Nanobody design against the XerD Tyr recombinase domain

The target was the Tyr recombinase domain of tyrosine recombinase XerD from Rhizobium meliloti.

Target sequence: TLPKTLSIEDVTRLIGQAEAEAKSGSDDVMAKLRMHALIELLYATGMRVSELVSLPASVLAQNGRFLIIRGKGNKERLVPLSQAAIRAMRAYGEALQEESADSPWLFPSNGKSGHLPRQVFARDLKSLAARAGIRVAAISPHVLRHAFASHLLANGADLRAVQELLGHSDISTTQIYTHVLEERLHDLVQ

Starting nanobody, numbered sequentially along the chain: QVQLQESGGGLVQPGGSLRLSCAASGFTFSDYYMSWVRQAPGEGREWVSYINPDGSRTYYADSVKGRFTIARDNVKNTLYLLMDSLKSDDTAVYYCARGGPERGGVTVVGSEEVWGQGTQVTVSS

Structure prediction before any mutation:
Amino acid sequence: TLPKTLSIEDVTRLIGQAEAEAKSGSDDVMAKLRMHALIELLYATGMRVSELVSLPASVLAQNGRFLIIRGKGNKERLVPLSQAAIRAMRAYGEALQEESADSPWLFPSNGKSGHLPRQVFARDLKSLAARAGIRVAAISPHVLRHAFASHLLANGADLRAVQELLGHSDISTTQIYTHVLEERLHDLVQ
Amino acid sequence: QVQLQESGGGLVQPGGSLRLSCAASGFTFSDYYMSWVRQAPGEGREWVSYINPDGSRTYYADSVKGRFTIARDNVKNTLYLLMDSLKSDDTAVYYCARGGPERGGVTVVGSEEVWGQGTQVTVSS
């Protein structure tokens, strides 16, 4: 049976595949640059997929180091942008400007909302994972977001800090992350 | 019409203190995130500090954490930066900047479109 969660190695391979495809210069360069930016942003910030696909274009126009995201219950959180995410966004932004995009959205689309639908990102993520050789039964942006949380916990982040970064108020989600950390500690003792 | 005017810069010895002020006009000051950004000679702009509209949350670059304090007075429409334990590396022109509007629940730090003219801070023995 295929695993339901992504390992750190799987995430590394997925990001590496996205980066390699964005740098290849082959066909569909805009889509490859977009996917690399989406993956790097999601991994760096752990934001909700709905927040990610509806990011404003103003993210491109600056030397920004982090975002302030207003989540559920009007709670704000500060999320730093990694250097990898900044580089991926800049590469994508340069290509986007050459295509004369006038959208208010960082990830524009021809659909009703004007920005990339979550379903398109999810479909493209599955395709990317297949090309990277990743064998996870239900890969999705949600699975990737949870892998981000697990990575933080594995590197010693406090459970409450992870909850705040992800904007969760649900204690049951925190309990899931605690279980994942305990499993990884058992693996390390082996 | 929208204006930011910095003041309070000057020459100070290492270990000294300085208070910068930024007078804001032409917009509803209390609706905006505000920031301090600095630029040393021959360098790019470096974000220093950020403060939310009601002043309840403050954010600092690692290089100034524990030494600098950002504050705002929404009655006087004034932004402040209290600088303590100044180092030669703090020598720069300091700019007051208005943060961009929030969109879709997201505010981007470093996307400022409205800037003051800057005030020079020189830390020299």
């Amino acid at each position: 049976t295929l695993p339901k969660t992504l390992s750190i190695e799987d995430v590394t391979r997925l990001i590496g595949q996205a980066e390699a495809e964005a740098k290849s210069g082959s066909d569909d360069v805009m889509a490859k640059l977009r996917m690399h930016a989406l993956i790097e942003l999601l991994y760096a910030t752990g934001m909700r997929v709905s927040e990610l696909v509806s990011l404003p274009a103003s993210v491109l126009a600056q030397n920004g180091r982090f975002l302030i995201i207003r989540g559920k219950g009007n709670k704000e959180r500060l999320v730093p942008l990694s250097q990898a995410a900044i580089r991926a966004m800049r590469a994508y932004g340069e290509a986007l400007q050459e295509e004369s995009a006038d959208s208010p959205w960082l990830f524009p689309s021809n659909g009703k909302s004007g920005h990339l639908p979550r379903q398109v990102f999810a479909r493209d993520l599955k395709s990317l994972a297949a090309r990277a050789g990743i064998r996870v039964a239900a890969i999705s942006p949600h699975v990737l977001r949870h892998a981000f949380a697990s990575h933080l916990l594995a590197n010693g982040a406090d459970l409450r800090a992870v909850q705040e970064l992800l904007g969760h108020s649900d204690i049951s989600t925190t309990q899931i992350y605690t279980h994942v950390l305990e499993e990884r500690l058992h693996d390390l003792v082996q | 019409q929208v204006q930011l005017q910095e003041s309070g810069g000057g020459l100070v010895q290492p270990g000294g203190s300085l208070r910068l002020s930024c007078a804001a006009s032409g917009f509803t000051f209390s609706d905006y995130y505000m920031s301090w950004v600095r630029q040393a000679p021959g360098e790019g702009r470096e974000w220093v500090s950020y403060i939310n509209p009601d002043g309840s949350r403050t954010y600092y670059a690692d290089s100034v954490k524990g030494r600098f304090t950002i504050a705002r007075d929404n009655v006087k429409n004034t932004l402040y930066l209290l600088m303590d334990s100044l180092k030669s590396d703090d020598t720069a022109v300091y700019y007051c900047a208005r943060g961009g509007p929030e969109r879709g629940g997201v505010t981007v730090v470093g996307s400022e479109e409205v800037w003051g003219q800057g005030t020079q801070v020189t830390v020299s023995s």

The structures and binding effects described here came from a prediction model, so they are presumably sensible estimates, but none was measured.

The first step, Ser111→Phe in the nanobody's CDR3, lowered computed binding. Neither the variant nor its parent, the starting design, could be placed reliably on the target, so no contacts explained the drop. The swap was discarded.

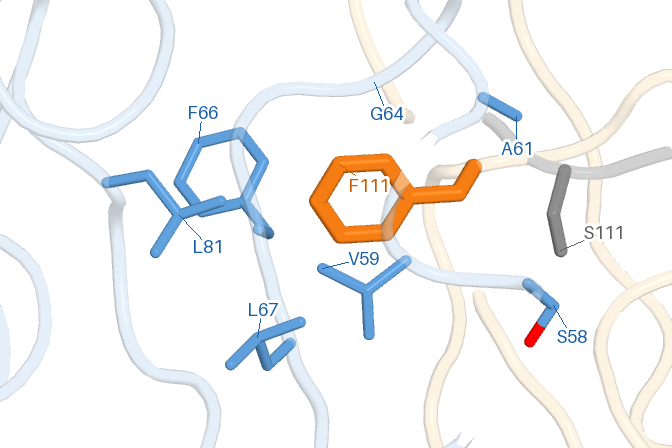
Ser111→Phe is shown with the old side chain in gray, the new one in orange and target residues, including Val59, Phe66 and Leu67, in blue. These views use one predicted model apiece and draw its polar contacts as dashes; the text counts only contacts that most of the models share.

Val108→Phe, also in CDR3, underperformed the parent in silico. A small branched side chain became an aromatic ring, but the binding mode stayed uncertain and no particular clash could be blamed. Val108 stayed.

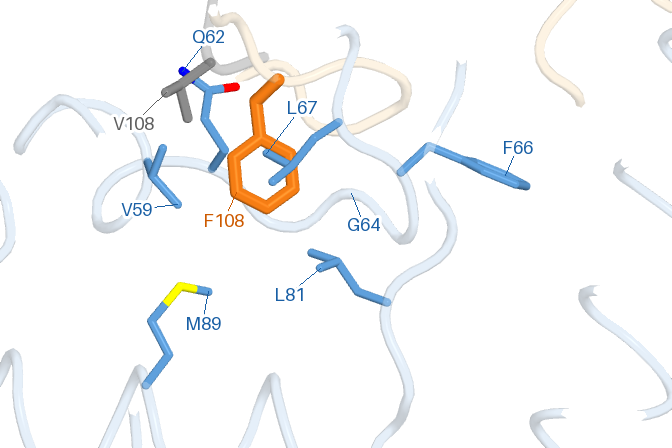
Val108→Phe is shown with target Val59, Gln62, Phe66 and Leu67.

With Ser111→Leu, computed binding was about unchanged, and the parent was retained. Leucine seemed better tolerated here than phenylalanine, although there was no dependable pose to show why.

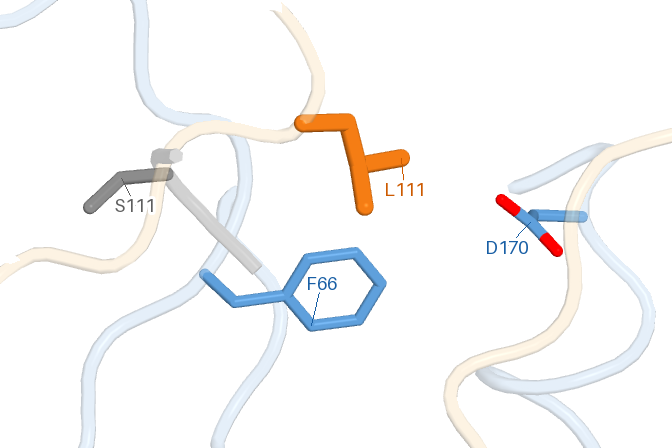
Ser111→Leu appears with target Phe66 and Asp170, with the old binder laid onto the new pose.

Tyr59→Gln/Gly105→Val performed about as well as the parent in silico. The pair removed a ring from CDR2 and added a branched side chain to CDR3 without settling the pose. Their separate effects were unknown, and neither was kept.

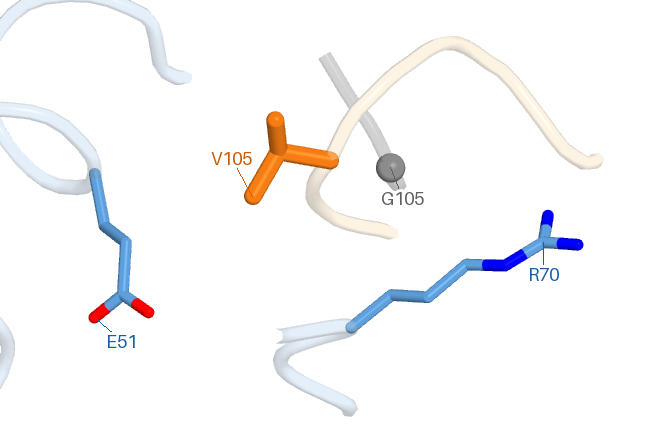
Gly105→Val is shown with target Glu51 and Arg70.

Val109→Ile probably lowered computed binding. The swap enlarged a CDR3 side chain by one carbon, but the complex remained too uncertain to interpret, and the parent stood.

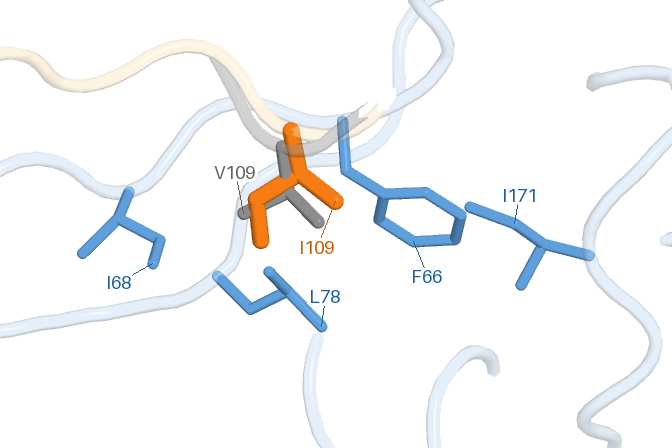
Val109→Ile is overlaid in the new pose with target Phe66, Ile68, Leu78 and Ile171.

The next step, Gly105→Ser/Val108→Phe, underperformed in silico and was dropped. No trustworthy contacts were available. The result agreed with that of Phe108 alone, though the serine's share was unclear.

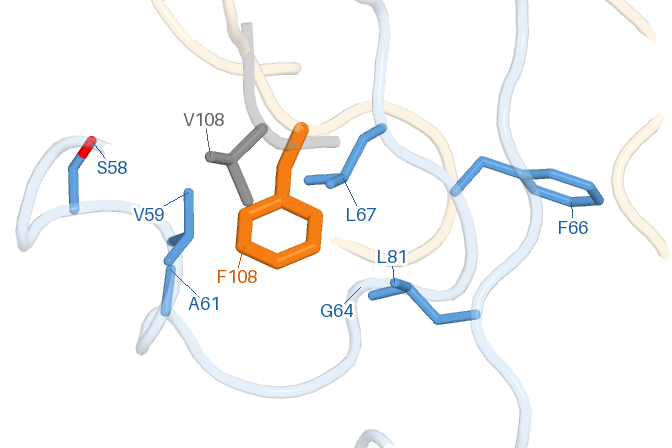
The Val108→Phe part of the pair is shown with target Ser58, Val59, Phe66 and Leu67.

After Val109→Pro, computed binding probably went down. Proline restricts the backbone and removes its amide hydrogen, either of which might have mattered, but the unresolved pose left this a guess. Valine was retained.

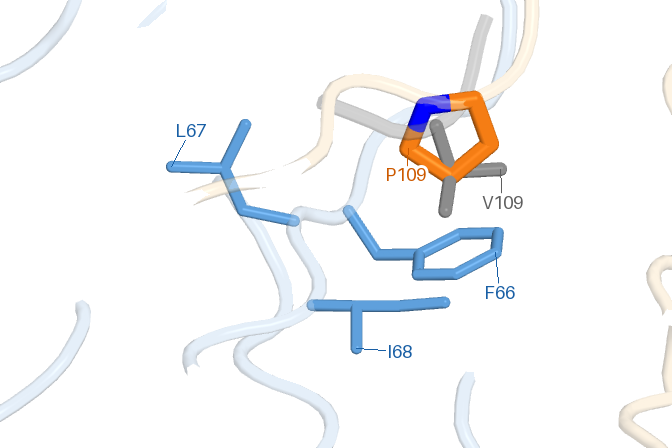
Val109→Pro is overlaid in the new pose with target Phe66, Leu67 and Ile68.

Gly105→Asn probably underperformed the parent in silico and was set aside. It replaced a flexible glycine with a polar residue, again with no reliable placement to explain the result.

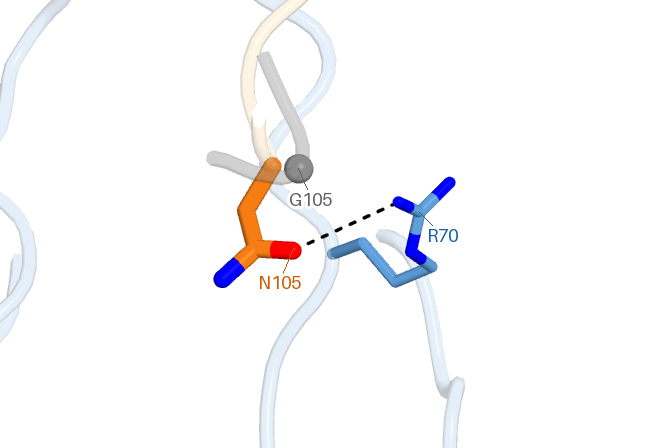
Gly105→Asn is shown with target Arg70.

Tyr50→Glu/Val106→Phe sent computed binding down. A negative charge entered CDR2 as a ring entered CDR3, and with the pose still undefined, neither could be singled out. The starting design remained the parent.

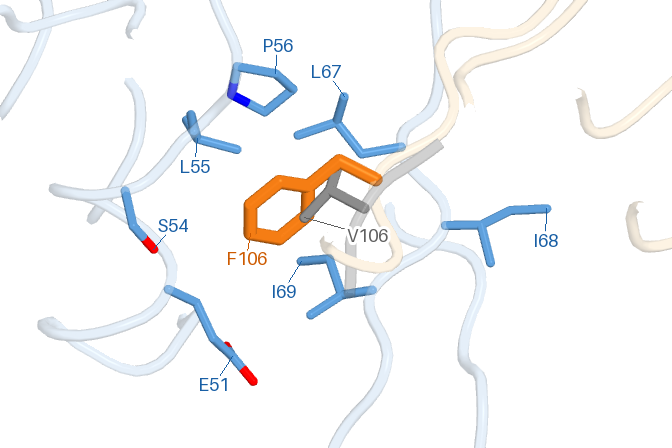
Val106→Phe is shown with target Leu55, Pro56, Leu67 and Ile69.

Arg57→Tyr, in CDR2, raised computed binding greatly. Where the arginine design had lacked a convincing pose, Tyr57 lay against target Lys75 and Glu76 and formed a hydrogen bond to the Glu76 backbone. A tyrosine can rest its ring on the carbon stems of charged side chains while its hydroxyl finds a polar partner, which plausibly suited this loop. Removing a positive charge near target Lys75 may also have helped. This variant became the parent.

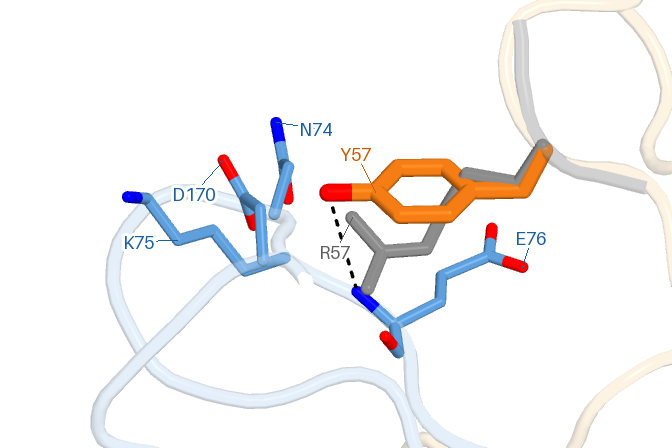
Arg57→Tyr is overlaid in the new pose with target Asn74, Lys75, Glu76 and Asp170.

Val109→Tyr underperformed the new parent in silico by a wide margin. Val109 had made a backbone-to-backbone hydrogen bond with target Phe66 and had nestled against Phe66 and Ile68. With tyrosine, the nanobody no longer docked convincingly, perhaps because this parent's arrangement left too little room for a ring beside that target strand. The swap was rejected.

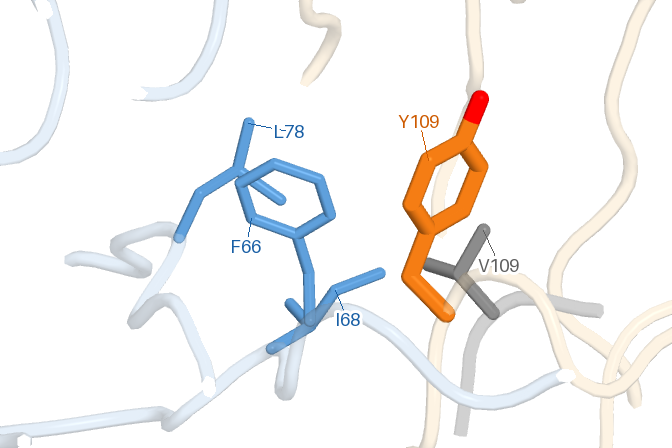
Val109→Tyr is shown with target Phe66, Ile68 and Leu78.

With Gly105→Glu/Gly110→Tyr, computed binding fell steeply. In the parent, the backbone of Gly105 had bonded to that of target Arg70, and the backbone of Gly110 to target Asn63. The variant had no well-defined pose. Adding side chains may have kept CDR3 from lying close enough for these hydrogen bonds, but the step did not show which swap was responsible. Both glycines stayed.

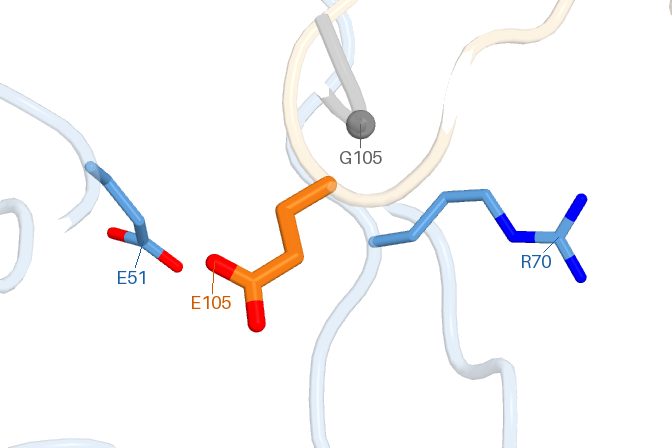
Gly105→Glu is shown with target Glu51 and Arg70.

Tyr33→Ile, in CDR1, brought computed binding far down and was not kept. Tyr33 had touched target Ile68 and Glu76 and formed a hydrogen bond with Glu76. Isoleucine is shorter and has no hydroxyl, and with it the pose became uncertain. This parent, at least, seemed to depend on the tyrosine's contacts.

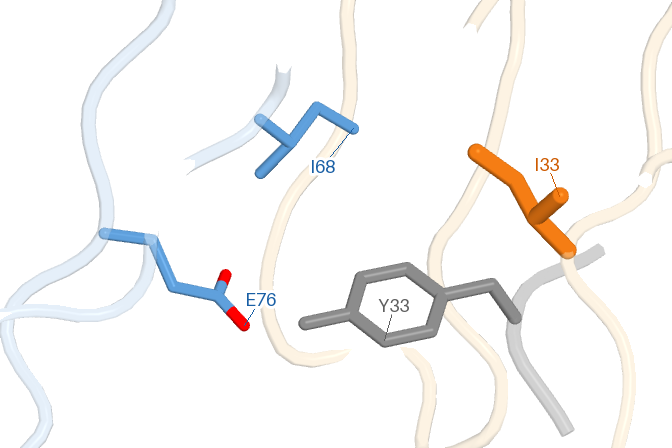
Tyr33→Ile is shown with target Ile68 and Glu76.

Val109→Phe heavily underperformed in silico, leaving the parent unchanged. Valine's backbone bond to target Phe66 and its contacts with Phe66 and Ile68 gave way to an unreliable pose. Since phenylalanine fared like tyrosine, the difficulty in this parent probably lay with the ring's bulk more than with a hydroxyl.

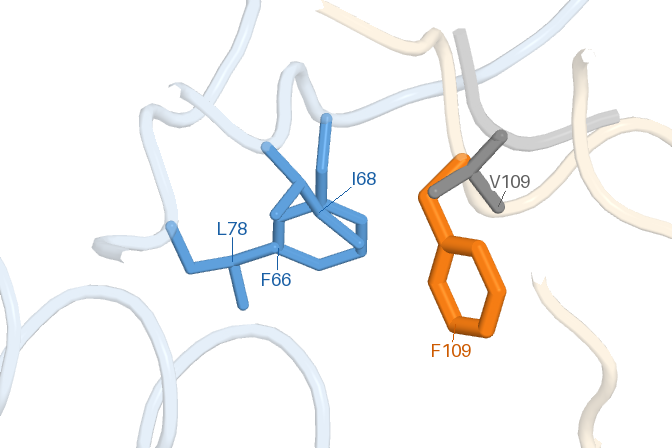
Val109→Phe is shown with target Phe66, Ile68 and Leu78.

Tyr50→Ile, in CDR2, outperformed the parent in silico. Both side chains rested against target Ile68, so the contacts alone did not explain the gain. A compact aliphatic group may simply have fitted that hydrophobic residue more comfortably. The parent now carried Ile50 and Tyr57.

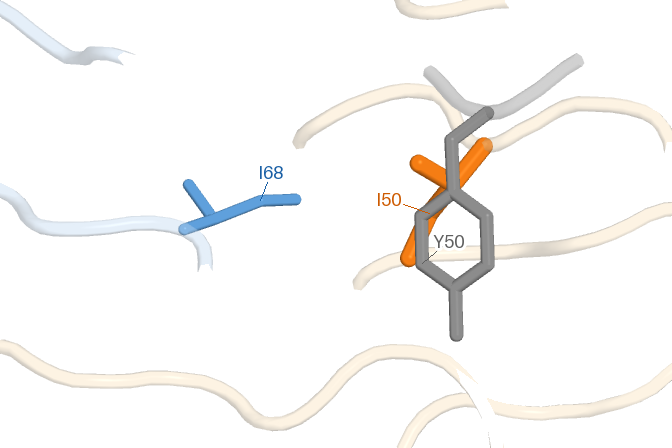
Tyr50→Ile is shown with target Ile68.

For Tyr33→Ile/Val108→Ser, computed binding went down. Ile33 kept contact with target Ile68 but lacked the tyrosine's hydrogen bonds to Arg70 and Glu76. Val108 had sat against target Ser58, Val59 and Leu67, whereas Ser108 touched Gln62 and formed a hydrogen bond with it.

The pose also moved. Framework Arg45 and Glu46 of the nanobody gained backbone hydrogen bonds to target Ser172, but Arg45 came near the like charge of target Arg65. The nanobody's Trp47, Ile50 and Asn52 stopped packing against target Phe66, Ile68 and Glu76, respectively. Lost hydrophobic contact and charge repulsion were plausible costs, though neither swap was tested alone in this parent. The pair was dropped.

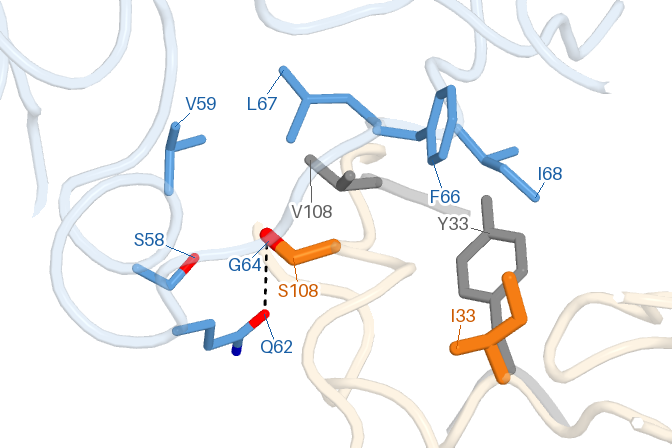
Tyr33→Ile/Val108→Ser is overlaid in the new pose with target Ser58, Val59, Gln62, Leu67 and Ile68.

For Tyr33→Ile/Val109→Phe, computed binding went up. Ile33 again touched target Ile68 and gave up the hydrogen bonds to Arg70 and Glu76. Phe109 preserved valine's contacts with target Phe66 and Ile68 and also reached Leu78, while its backbone now paired with Arg65 as well as Phe66.

The nanobody shifted here too. Its Arg45 and Trp47 came to rest against target Ile171, and Arg45 made a backbone-to-backbone hydrogen bond with Ser172. Trp47, Ile50 and Asn52 lost the same packing contacts as in the previous step. Each swap had been strongly unfavorable alone, but in the parent that still had Tyr50. Smaller side chains at nanobody positions 33 and 50 may have allowed an orientation with room for the ring at 109. The gain could be credited only to the pair in the Ile50 background, and both swaps were kept.

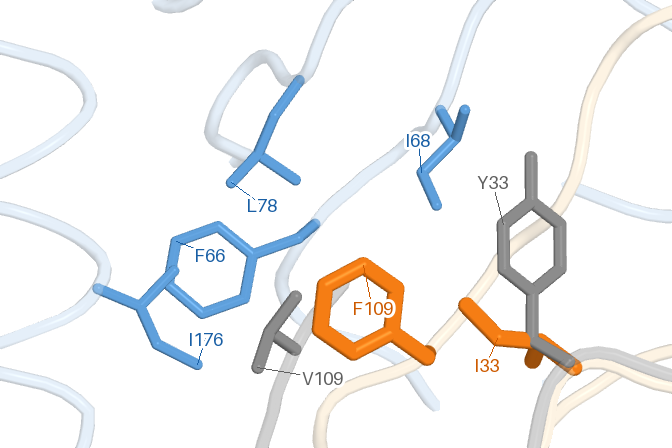
Tyr33→Ile/Val109→Phe is overlaid in the new pose with target Phe66, Ile68, Leu78 and Ile176.

The best design overall was Tyr33→Ile/Tyr50→Ile/Arg57→Tyr/Val109→Phe. It far outperformed the starting nanobody in silico, and its interface was predicted with confidence.

Final sequence: QVQLQESGGGLVQPGGSLRLSCAASGFTFSDYIMSWVRQAPGEGREWVSIINPDGSYTYYADSVKGRFTIARDNVKNTLYLLMDSLKSDDTAVYYCARGGPERGGVTVFGSEEVWGQGTQVTVSS

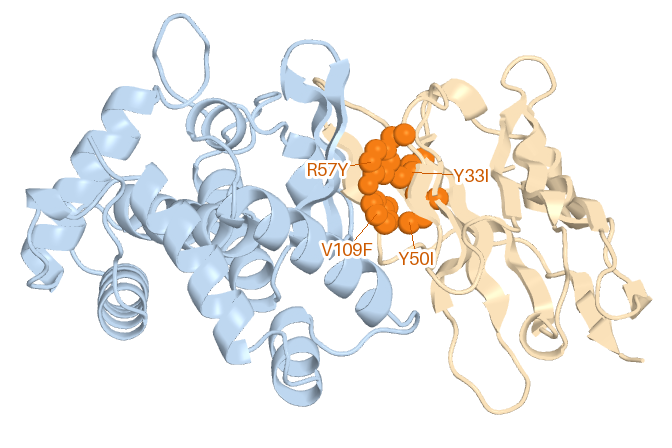
The whole final complex is shown with the target in pale blue, the binder in pale orange and the side chains that differ from the start as orange spheres.

For this target, the predictions favored a CDR3 running along the strand from Arg65 to Arg70, held by backbone hydrogen bonds from the nanobody's Gly105, Thr107 and Phe109. Small hydrophobic side chains lay between them, with Val106 against target Leu55, Pro56 and Leu67, and Val108 against a patch including Val59 and Leu67. Around target Ile68 and Leu78, the predictions favored nonpolar and aromatic groups. Tyrosine at nanobody position 57 gave the clearest single gain and ended up touching both residues as well as Glu76. Isoleucine was preferred to tyrosine at 50, and phenylalanine at 109 was favored only alongside Ile33 and Ile50.

Other modelled contacts were never tested individually. The nanobody's acidic Asp54 and Glu102 formed salt bridges with target Arg70, and its polar Asn52 and Ser56 formed hydrogen bonds with Glu76. Its Arg45, Trp47, Tyr59 and Trp115 covered the target surface around Ile171 and Ile176.

The predictions argued against arginine at nanobody position 57, against replacing Gly105 and Gly110 together with large residues, and, in the starting design, against phenylalanine at 108 or 111. They also disfavored introducing Ile33 or a ring at 109 singly while Tyr50 remained, so side chains at 33, 50 and 109 seemed best chosen as a set.